# Fitting a minibinder to the helices and loop of UPF0291 protein LBLM1_07275

The site on UPF0291 protein LBLM1_07275 poses a mixed chemical problem. Its helices display aromatic and aliphatic side chains among lysines and arginines, and an adjoining loop offers backbone groups for hydrogen bonding. A binder has to cover the nonpolar surface without burying polar groups that lack a partner. The starting design is a 71-residue minibinder that meets this site with two helices and a long tail.

Target sequence: MADSQAQEKLLKRINELAHKNKAEGLTVAEKAERKQLRDQYLKNFREAFRSNIEMMRIFDKDGKEVTPEKVRQIQRKKGLRDD

Starting binder sequence: SLETRRIKAELEKRLDNALDAFEEFAKGEDEDDEPLWKKLQKAAKSFFKFALESLGPLSNIPVSPEMQDDQ

The two are predicted to dock like this:
């Protein structure tokens, strides 16, 4: 709940700075703020992405597993898969 | 089967696209106001959308709100 609002606020400010940069450029302080906000947004998004793929298994309608190999590797590293 | 190989290949392709978008965004090379974060979001959603469309009865995919398809 609060996570979604916080992520929206980060994105709003990132977009404001991108808009300003395109129109007039950014100060040194604004470039530093942009980097900080982008890093936080990426961290949050990566954590959500990782949580989704750590537990997923995909099988086709014939029952054959089609989970991507990179997902399987992550699952092996986390001890969630032993094949 | 040919269908299994096609689905597997498409999933691998879409996952690679999403991972490339993560790396591109992390490098911080984009000075434009929308392209990199939208590219990341779109690529991640594209992967999960196709994965959900490919599900057989044994599949499970936990999907966070950030990865869900929007209108």
């Amino acid at each position: 709940m609060a996570d979604s609002q916080a992520q929206e606020k980060l994105l709003k400010r990132i977009n404001e700075l991108a808009h300003k940069n395109k129109a007039e450029g950014l100060t040194v302080a604004e470039k530093a703020e942009r980097k900080q906000l982008r890093d936080q947004y990426l961290k949050n998004f990566r954590e959500a992405f990782r949580s989704n793929i750590e537990m997923m298994r995909i099988f086709d309608k014939d029952g054959k597993e089609v989970t991507p190999e990179k997902v399987r590797q992550i699952q092996r590293k986390k001890g969630l898969r032993d094949d | 089967s040919l269908e299994t190989r096609r689905i597997k290949a498409e999933l691998e392709k879409r996952l690679d696209n999403a991972l490339d978008a993560f790396e591109e965004f992390a490098k911080g090379e984009d000075e434009d106001d929308e392209p990199l974060w939208k590219k990341l979001q779109k690529a991640a959603k594209s992967f999960f959308k196709f994965a959900l469309e490919s599900l057989g009865p044994l599949s499970n995919i936990p999907v966070s709100p950030e990865m869900q398809d929007d209108q």

Every structure and binding effect described here is inferred by computation, and none is measured. Each mutant is built on the current lead, meaning the best design so far.

## The target's helical face

The first mutant carries F22M in binder helix 1, where Phe22 lies against the target's Leu42, Phe45, Arg46 and Phe49. The edit is predicted to make the binder bind the target far better. Met22 keeps the hydrophobic partners and releases Arg46, which now forms a salt bridge with binder Glu23. Binder Asp33 reaches target Ile14 and binder Gln41 hydrogen-bonds to target Tyr41, while binder Phe47 and Glu66 lose target Pro68 and Gln7, respectively. A flexible thioether may fit this patch more easily than a rigid ring, letting nearby groups settle. F22M is carried forward.

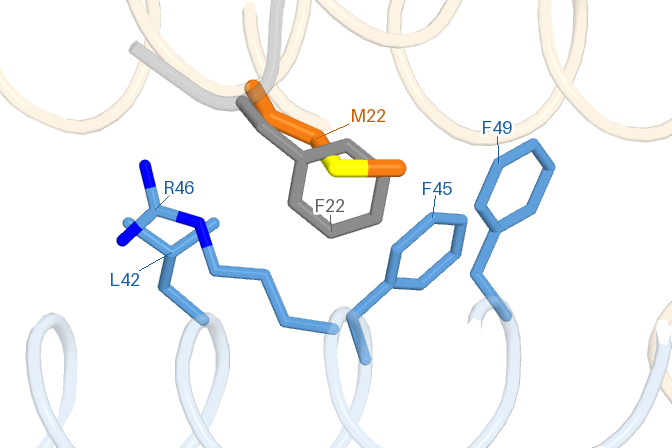
F22M beside target Leu42, Phe45, Arg46 and Phe49, with the old side chain gray, the new one orange and target residues blue. In every panel, a dashed line is a polar contact in that particular model; only those that persist from model to model count as bonds in the text.

In binder helix 2, W37I replaces a tryptophan that touches target Leu11, Asn15 and Tyr41 and hydrogen-bonds to Asn15. Placed in the current lead, it shifts predicted binding favorably. Ile37 gives up Asn15 and sits among target Leu11, Ile14 and Tyr41, a nonpolar cluster that probably suits a compact aliphatic group better than a broad indole. Binder Asp32 also meets target Lys22, and binder Glu29 pairs with target Lys35, though it comes near the like charge of target Asp39. W37I joins the lead.

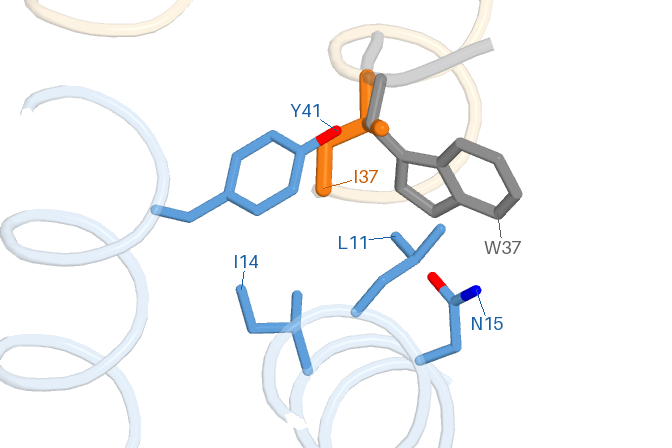
W37I with target Leu11, Ile14, Asn15 and Tyr41.

I37E and E66S come together. Binder Ile37 occupies the cluster just described, while Glu66, in the tail, only grazes target Ser4 and Gln7. In this mutant, modelled recognition of the target is poorer than in the current lead. Glu37 keeps target Leu11 and Tyr41 but loses Ile14, Ser66 brushes target Met1, and binder Glu34 loses its salt bridge to target Lys22. The cost of putting a carboxylate in nonpolar surroundings is a likely cause, although the edits are not tested separately. Neither is kept.

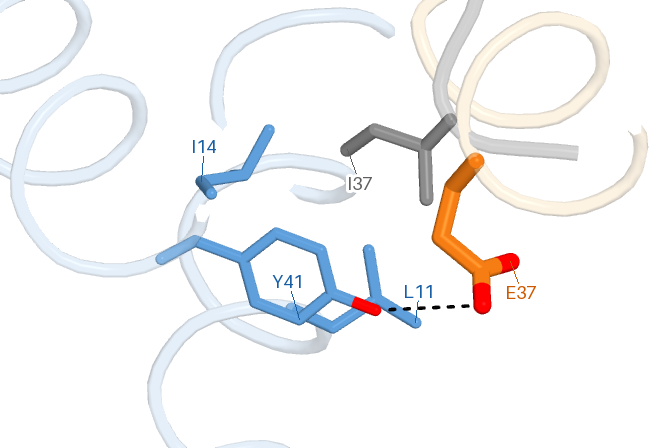
I37E with target Leu11, Ile14 and Tyr41.

## The target's loop and the flanks of the helical face

The next mutant combines L55A and P62H in the binder's tail. Leu55 makes only glancing contact with target Phe59 and Lys61, whereas Pro62 rests on target Met55 and Met56. Following these edits, the binder is expected to bind more tightly. Ala55 remains marginal, and His62 leaves the methionines to skim target Asn52. Elsewhere, binder Thr4, Phe47 and Leu58 gain contact with target Lys64, Pro68 and Gly63, respectively. The new side chains' own contacts do not explain the gain, which may reflect a repositioned tail. Both edits enter the lead, and neither can be credited alone.

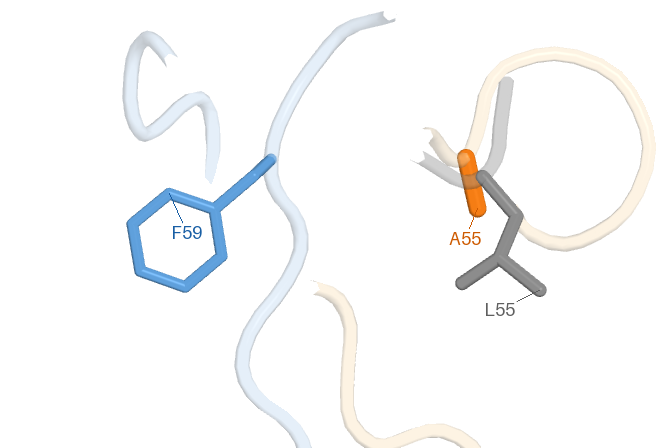
L55A near target Phe59.

F25L alters a helix 1 residue that leans on target Arg38 and Leu42 and hydrogen-bonds to Arg38 through its backbone. By prediction, the edit makes little difference to how the binder holds the target. Leu25 still touches both residues but loses the hydrogen bond. Binder Glu29 also lets go of target Arg34 and Lys35, and binder Asp32 stops leaning on target Lys22. An aliphatic group appears to cover this spot adequately. The lead retains Phe25.

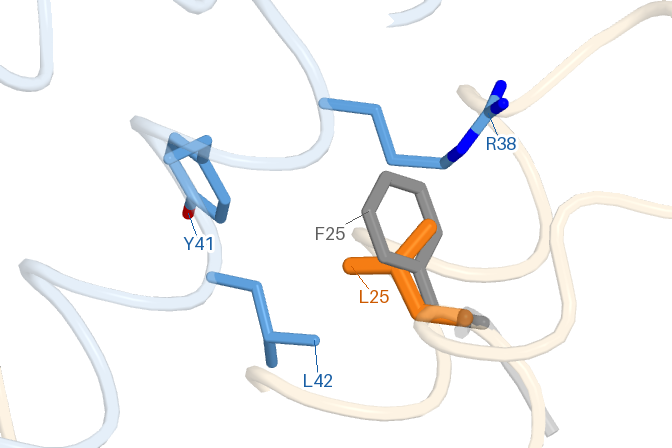
F25L with target Arg38, Tyr41 and Leu42.

Near the start of helix 1, K8S removes a lysine that contacts target Val66 and sits close to the positive charge of target Arg72. In the current lead, this edit leaves computed binding about where it was. Ser8 still reaches Val66 and the like-charge pairing disappears, while binder Leu11 loses target Pro68. The repulsion may be too well screened by water for its removal to matter. Lys8 stays.

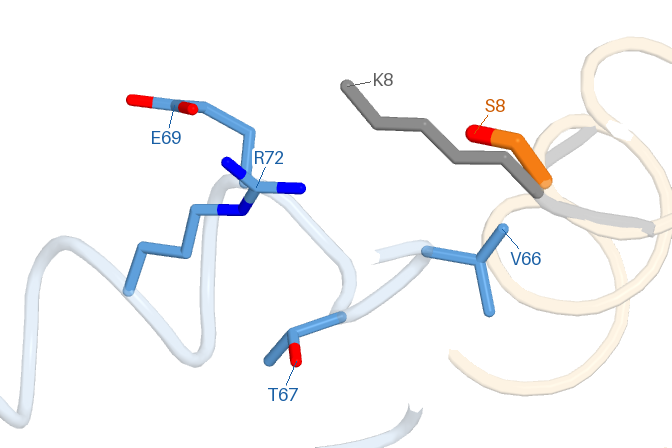
K8S with target Val66, Thr67, Glu69 and Arg72.

E31L falls in the loop between the binder's helices, where the backbone of Glu31 hydrogen-bonds to target Arg34. Predicted recognition by this mutant is about equal to that of the current lead. Leu31 makes the same bond, and binder Leu11 again parts from target Pro68. Because the interaction uses the main chain, the identity of the side chain probably matters little. The edit is not kept.

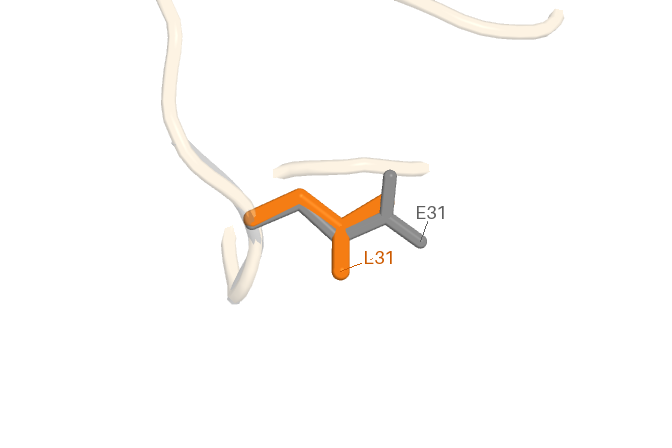
E31L, with no target residue close enough to be drawn.

F25Y and F48L change an aromatic residue in each binder helix. Phe25 lies on target Arg38 and Leu42, and Phe48 spans target Phe49, Asn52, Ile53 and Met56. With both edits, the binder is expected to bind about as tightly as the current lead. Tyr25 preserves the old contacts, while Leu48 retains only Phe49. Binder Phe47 picks up target Ile53, and binder Leu11 and Ile37 lose target Pro68 and Ile14, respectively. The neighbouring Phe47 ring may partly make up for the smaller leucine. Neither edit is adopted.

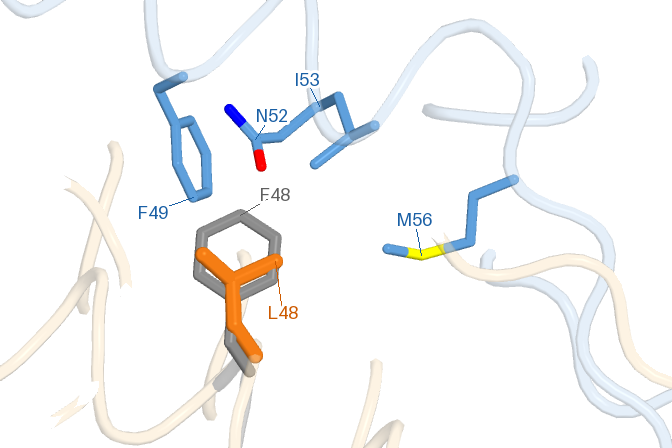
F48L with target Phe49, Asn52, Ile53 and Met56.

L58K puts a charge in the tail, where Leu58 touches target Phe59 and Gly63. The model has this binder holding the target much as before. Lys58 keeps both contacts and adds a hydrogen bond to the Gly63 backbone, while binder Leu11 loses target Pro68. The new bond may do little more than replace one with water. The lead keeps Leu58.

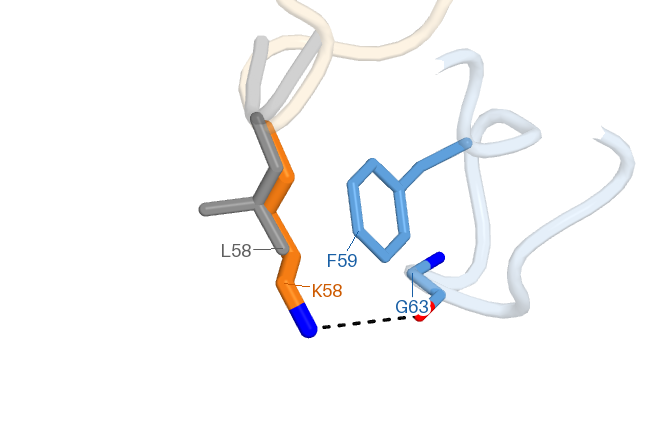
L58K beside target Phe59 and Gly63.

E29D shortens an acidic residue between the binder's helices. Glu29 forms a salt bridge with target Lys35 and a backbone hydrogen bond with target Arg34. Introduced into the current lead, the edit leaves predicted binding essentially unchanged. Asp29 keeps the backbone bond and switches its salt bridge to target Arg38. This basic stretch seems to offer a comparable partner to an acid of either length. Glu29 stays.

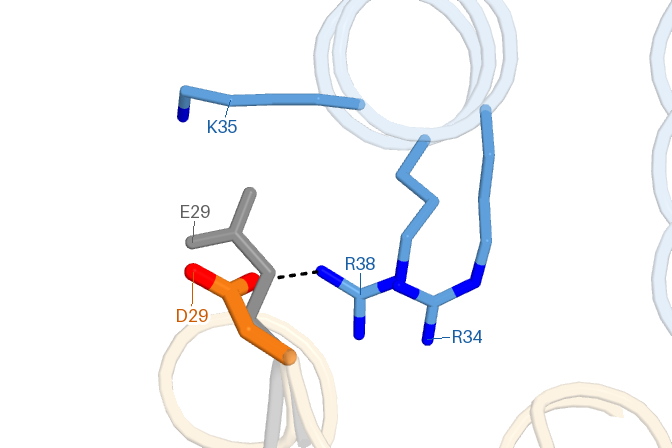
E29D with target Arg34, Lys35 and Arg38.

## Helix 1 and the tail around the target's loop

L11A trims a binder leucine that reaches Ile58, Val66 and Pro68 in the target's loop. In the L11A mutant, computed recognition roughly matches that of the current lead. Ala11 touches only Pro68. The lost contacts do not explain this tolerance, though the tail's hydrogen bonds to the target backbone may be enough to hold the loop. The edit is set aside.

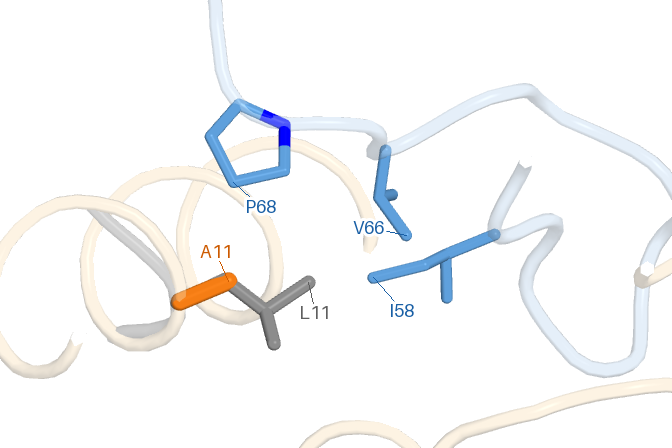
L11A with target Ile58, Val66 and Pro68.

L11V replaces the same leucine, again lying against target Ile58, Val66 and Pro68, with a shorter, beta-branched residue. After this edit, the binder is predicted to bind about as tightly as the current lead. Val11 also reaches only Pro68, and binder Phe47 trades target Pro68 for Ile53. Together with alanine, valine suggests that leucine's full reach is dispensable here. The lead is unchanged.

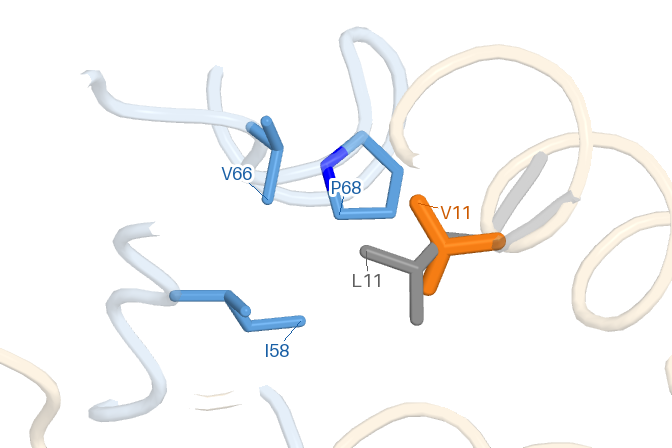
L11V with target Ile58, Val66 and Pro68.

S64V removes a hydroxyl from the tail, where Ser64 hydrogen-bonds to target Asn52 through both side chain and backbone. The edit makes no clear difference to modelled binding. Val64 loses those bonds and only skims target Ala48 and Asn52. Binder Glu66 gains contact with target Gln7 and Phe45 and a hydrogen bond to target Tyr41, while binder Phe47 and Leu58 lose target Pro68 and Gly63. The tail appears to exchange one set of contacts for another of similar worth. Ser64 is retained.

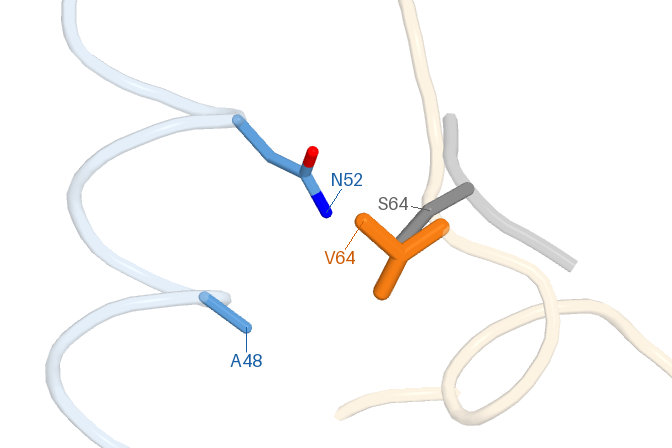
S64V near target Ala48 and Asn52.

L58N places a small amide where binder Leu58 meets target Phe59 and Gly63. Set into the current lead, it leaves predicted binding near its previous level. Asn58 has only a faint contact with Phe59. Since leucine, lysine and asparagine fare alike, this side chain probably contributes little. The edit is not carried forward.

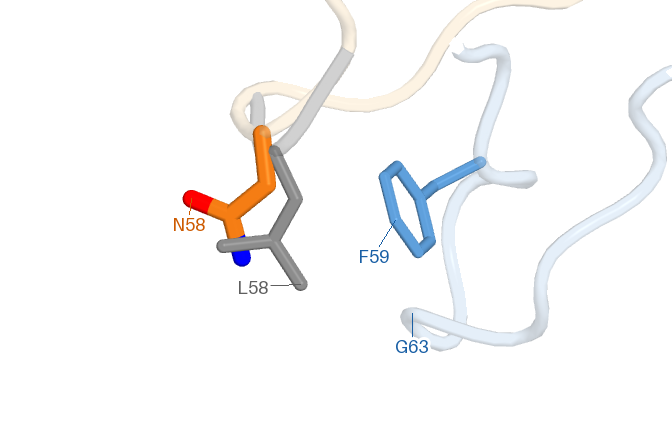
L58N beside target Phe59 and Gly63.

## The aromatic patch and its basic rim

D16N and M67F are made together. Binder Asp16 forms a salt bridge with target Lys70, and binder Met67 lies over target Phe45, Ala48 and Phe49. This mutant's predicted recognition is on a par with the current lead's. Asn16 hydrogen-bonds to Lys70, and Phe67 keeps the methionine's partners while adding target Asn52. Binder Glu66 gains target Gln7 and Phe45, but binder Phe47 and Leu58 lose target Pro68 and Gly63, and binder Asn60 loses its bond to the backbone of target Met55. Each replacement may do its predecessor's job, or opposing effects may cancel. Neither is kept.

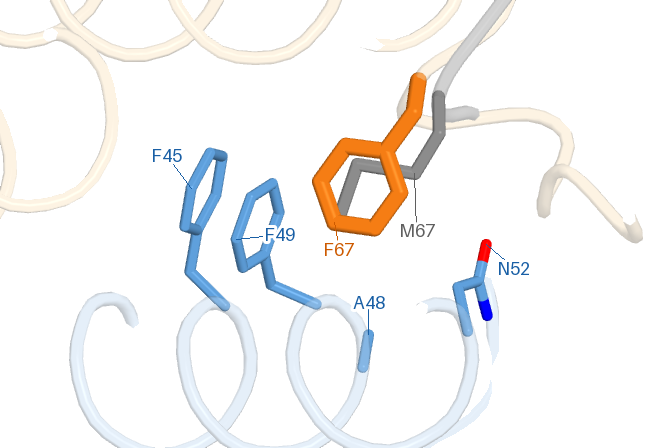
M67F with target Phe45, Ala48, Phe49 and Asn52.

E23D shortens the helix 1 glutamate that pairs with target Arg46. Following the edit, the binder is expected to hold the target about as tightly as the current lead does. Asp23 forms the same salt bridge, presumably because the long, flexible arginine can reach either carboxylate. Glu23 stays.

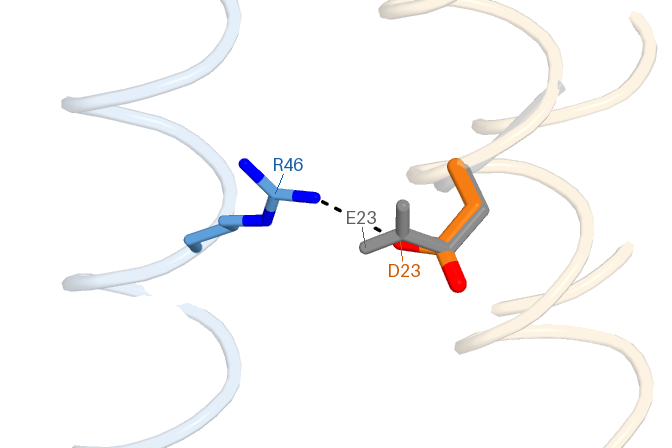
E23D with target Arg46.

A26L enlarges a helix 1 alanine that sits at the edge of contact with target Arg38, Leu42 and Arg46. The edit is computed to make the binder neither clearly stronger nor weaker. Leu26 settles against Leu42, but this added contact may be too peripheral to matter. The lead keeps Ala26.

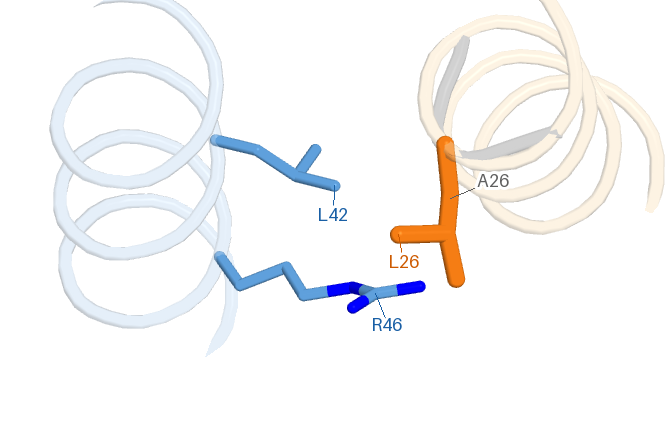
A26L with target Leu42 and Arg46.

A26E puts an acid in place of that alanine, just within reach of target Arg38, Leu42 and Arg46. Added to the current lead, it leaves modelled binding about where it was. Glu26 touches Leu42 and forms a salt bridge with Arg46, while binder Glu23 loses its own bridge to that arginine. The acids appear to compete for the same partner, with no net gain. The edit is dropped.

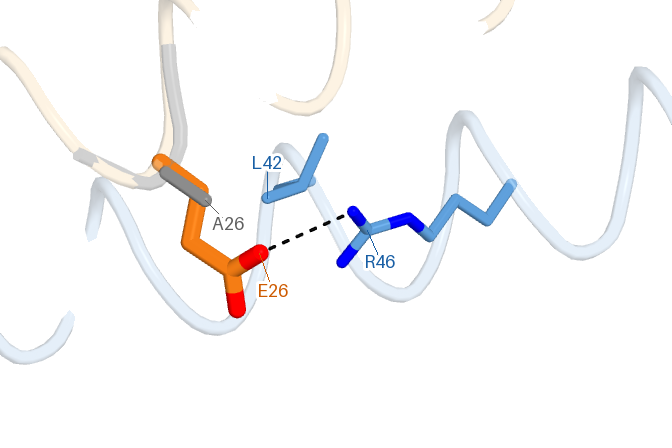
A26E with target Leu42 and Arg46.

F25Y, now alone, adds a hydroxyl to the binder ring that rests on target Arg38 and Leu42. In this mutant, predicted recognition is about equal to that of the current lead. Tyr25 keeps those contacts and the backbone bond to Arg38, and also touches target Tyr41. Phenylalanine, leucine and tyrosine all seem to supply enough nonpolar surface here. The result also suggests that F48L costs little in the earlier pairing. Phe25 remains.

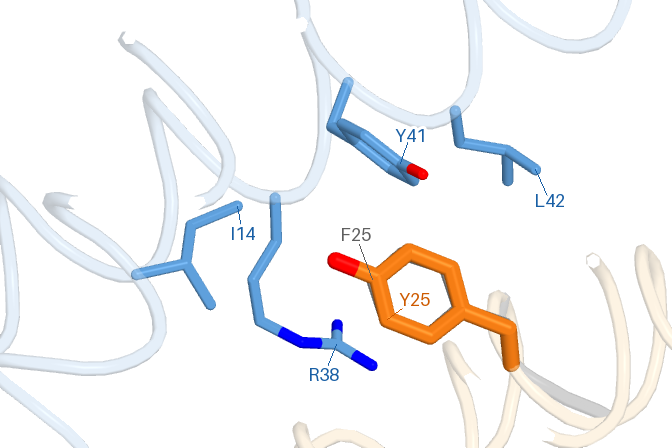
F25Y with target Ile14, Arg38, Tyr41 and Leu42.

## The whole interface

The best design of the series carries F22M, W37I, L55A and P62H. It is predicted to bind far better than the starting design, and its interface is modelled with confidence.

Final binder sequence: SLETRRIKAELEKRLDNALDAMEEFAKGEDEDDEPLIKKLQKAAKSFFKFALESAGPLSNIHVSPEMQDDQ

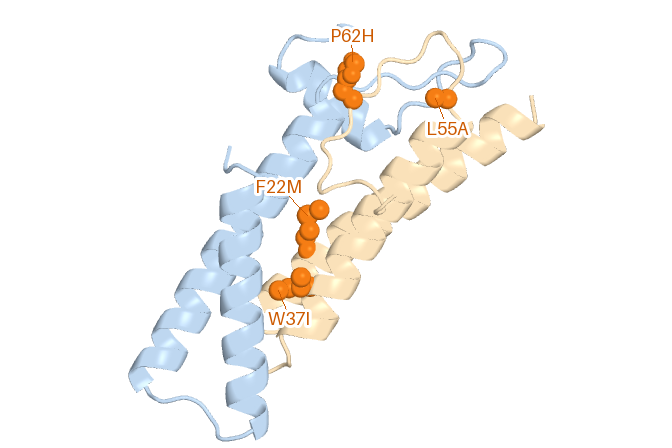
The final complex, with the target pale blue, the binder pale orange and side chains that differ from the start as orange spheres.

The predictions favor well-fitted hydrophobic side chains over sheer bulk on this target's helices. The clearest preferences are for methionine over phenylalanine at binder position 22, against target Leu42, Phe45 and Phe49, and for isoleucine over tryptophan at position 37, against target Leu11, Ile14 and Tyr41. Binder Leu15, Ala18, Leu40, Ala44, Phe47, Phe48 and Met67 complete the nonpolar cover over the target's Phe45 and Phe49, though most of these are not varied here.

Around that core, the modelled interface sets binder acids at 16, 23, 29 and 32 to 34 against target lysines and arginines, with either acid serving at 23 and 29. Binder Gly56, Ser59 and Asn60 hydrogen-bond to the backbone of the target's loop, and Ala55 and His62 are favored as a pair. Binder position 25 accepts an aromatic ring or leucine, while 8, 11, 26, 31, 58 and 64 tolerate the replacements tried without benefit.

The predictions argue against large rings at binder positions 22 and 37 and, less certainly because the evidence is a paired edit, against a negative charge at 37. They also give no reason to add bulk at the rim, or a second acid for an arginine that already has a partner.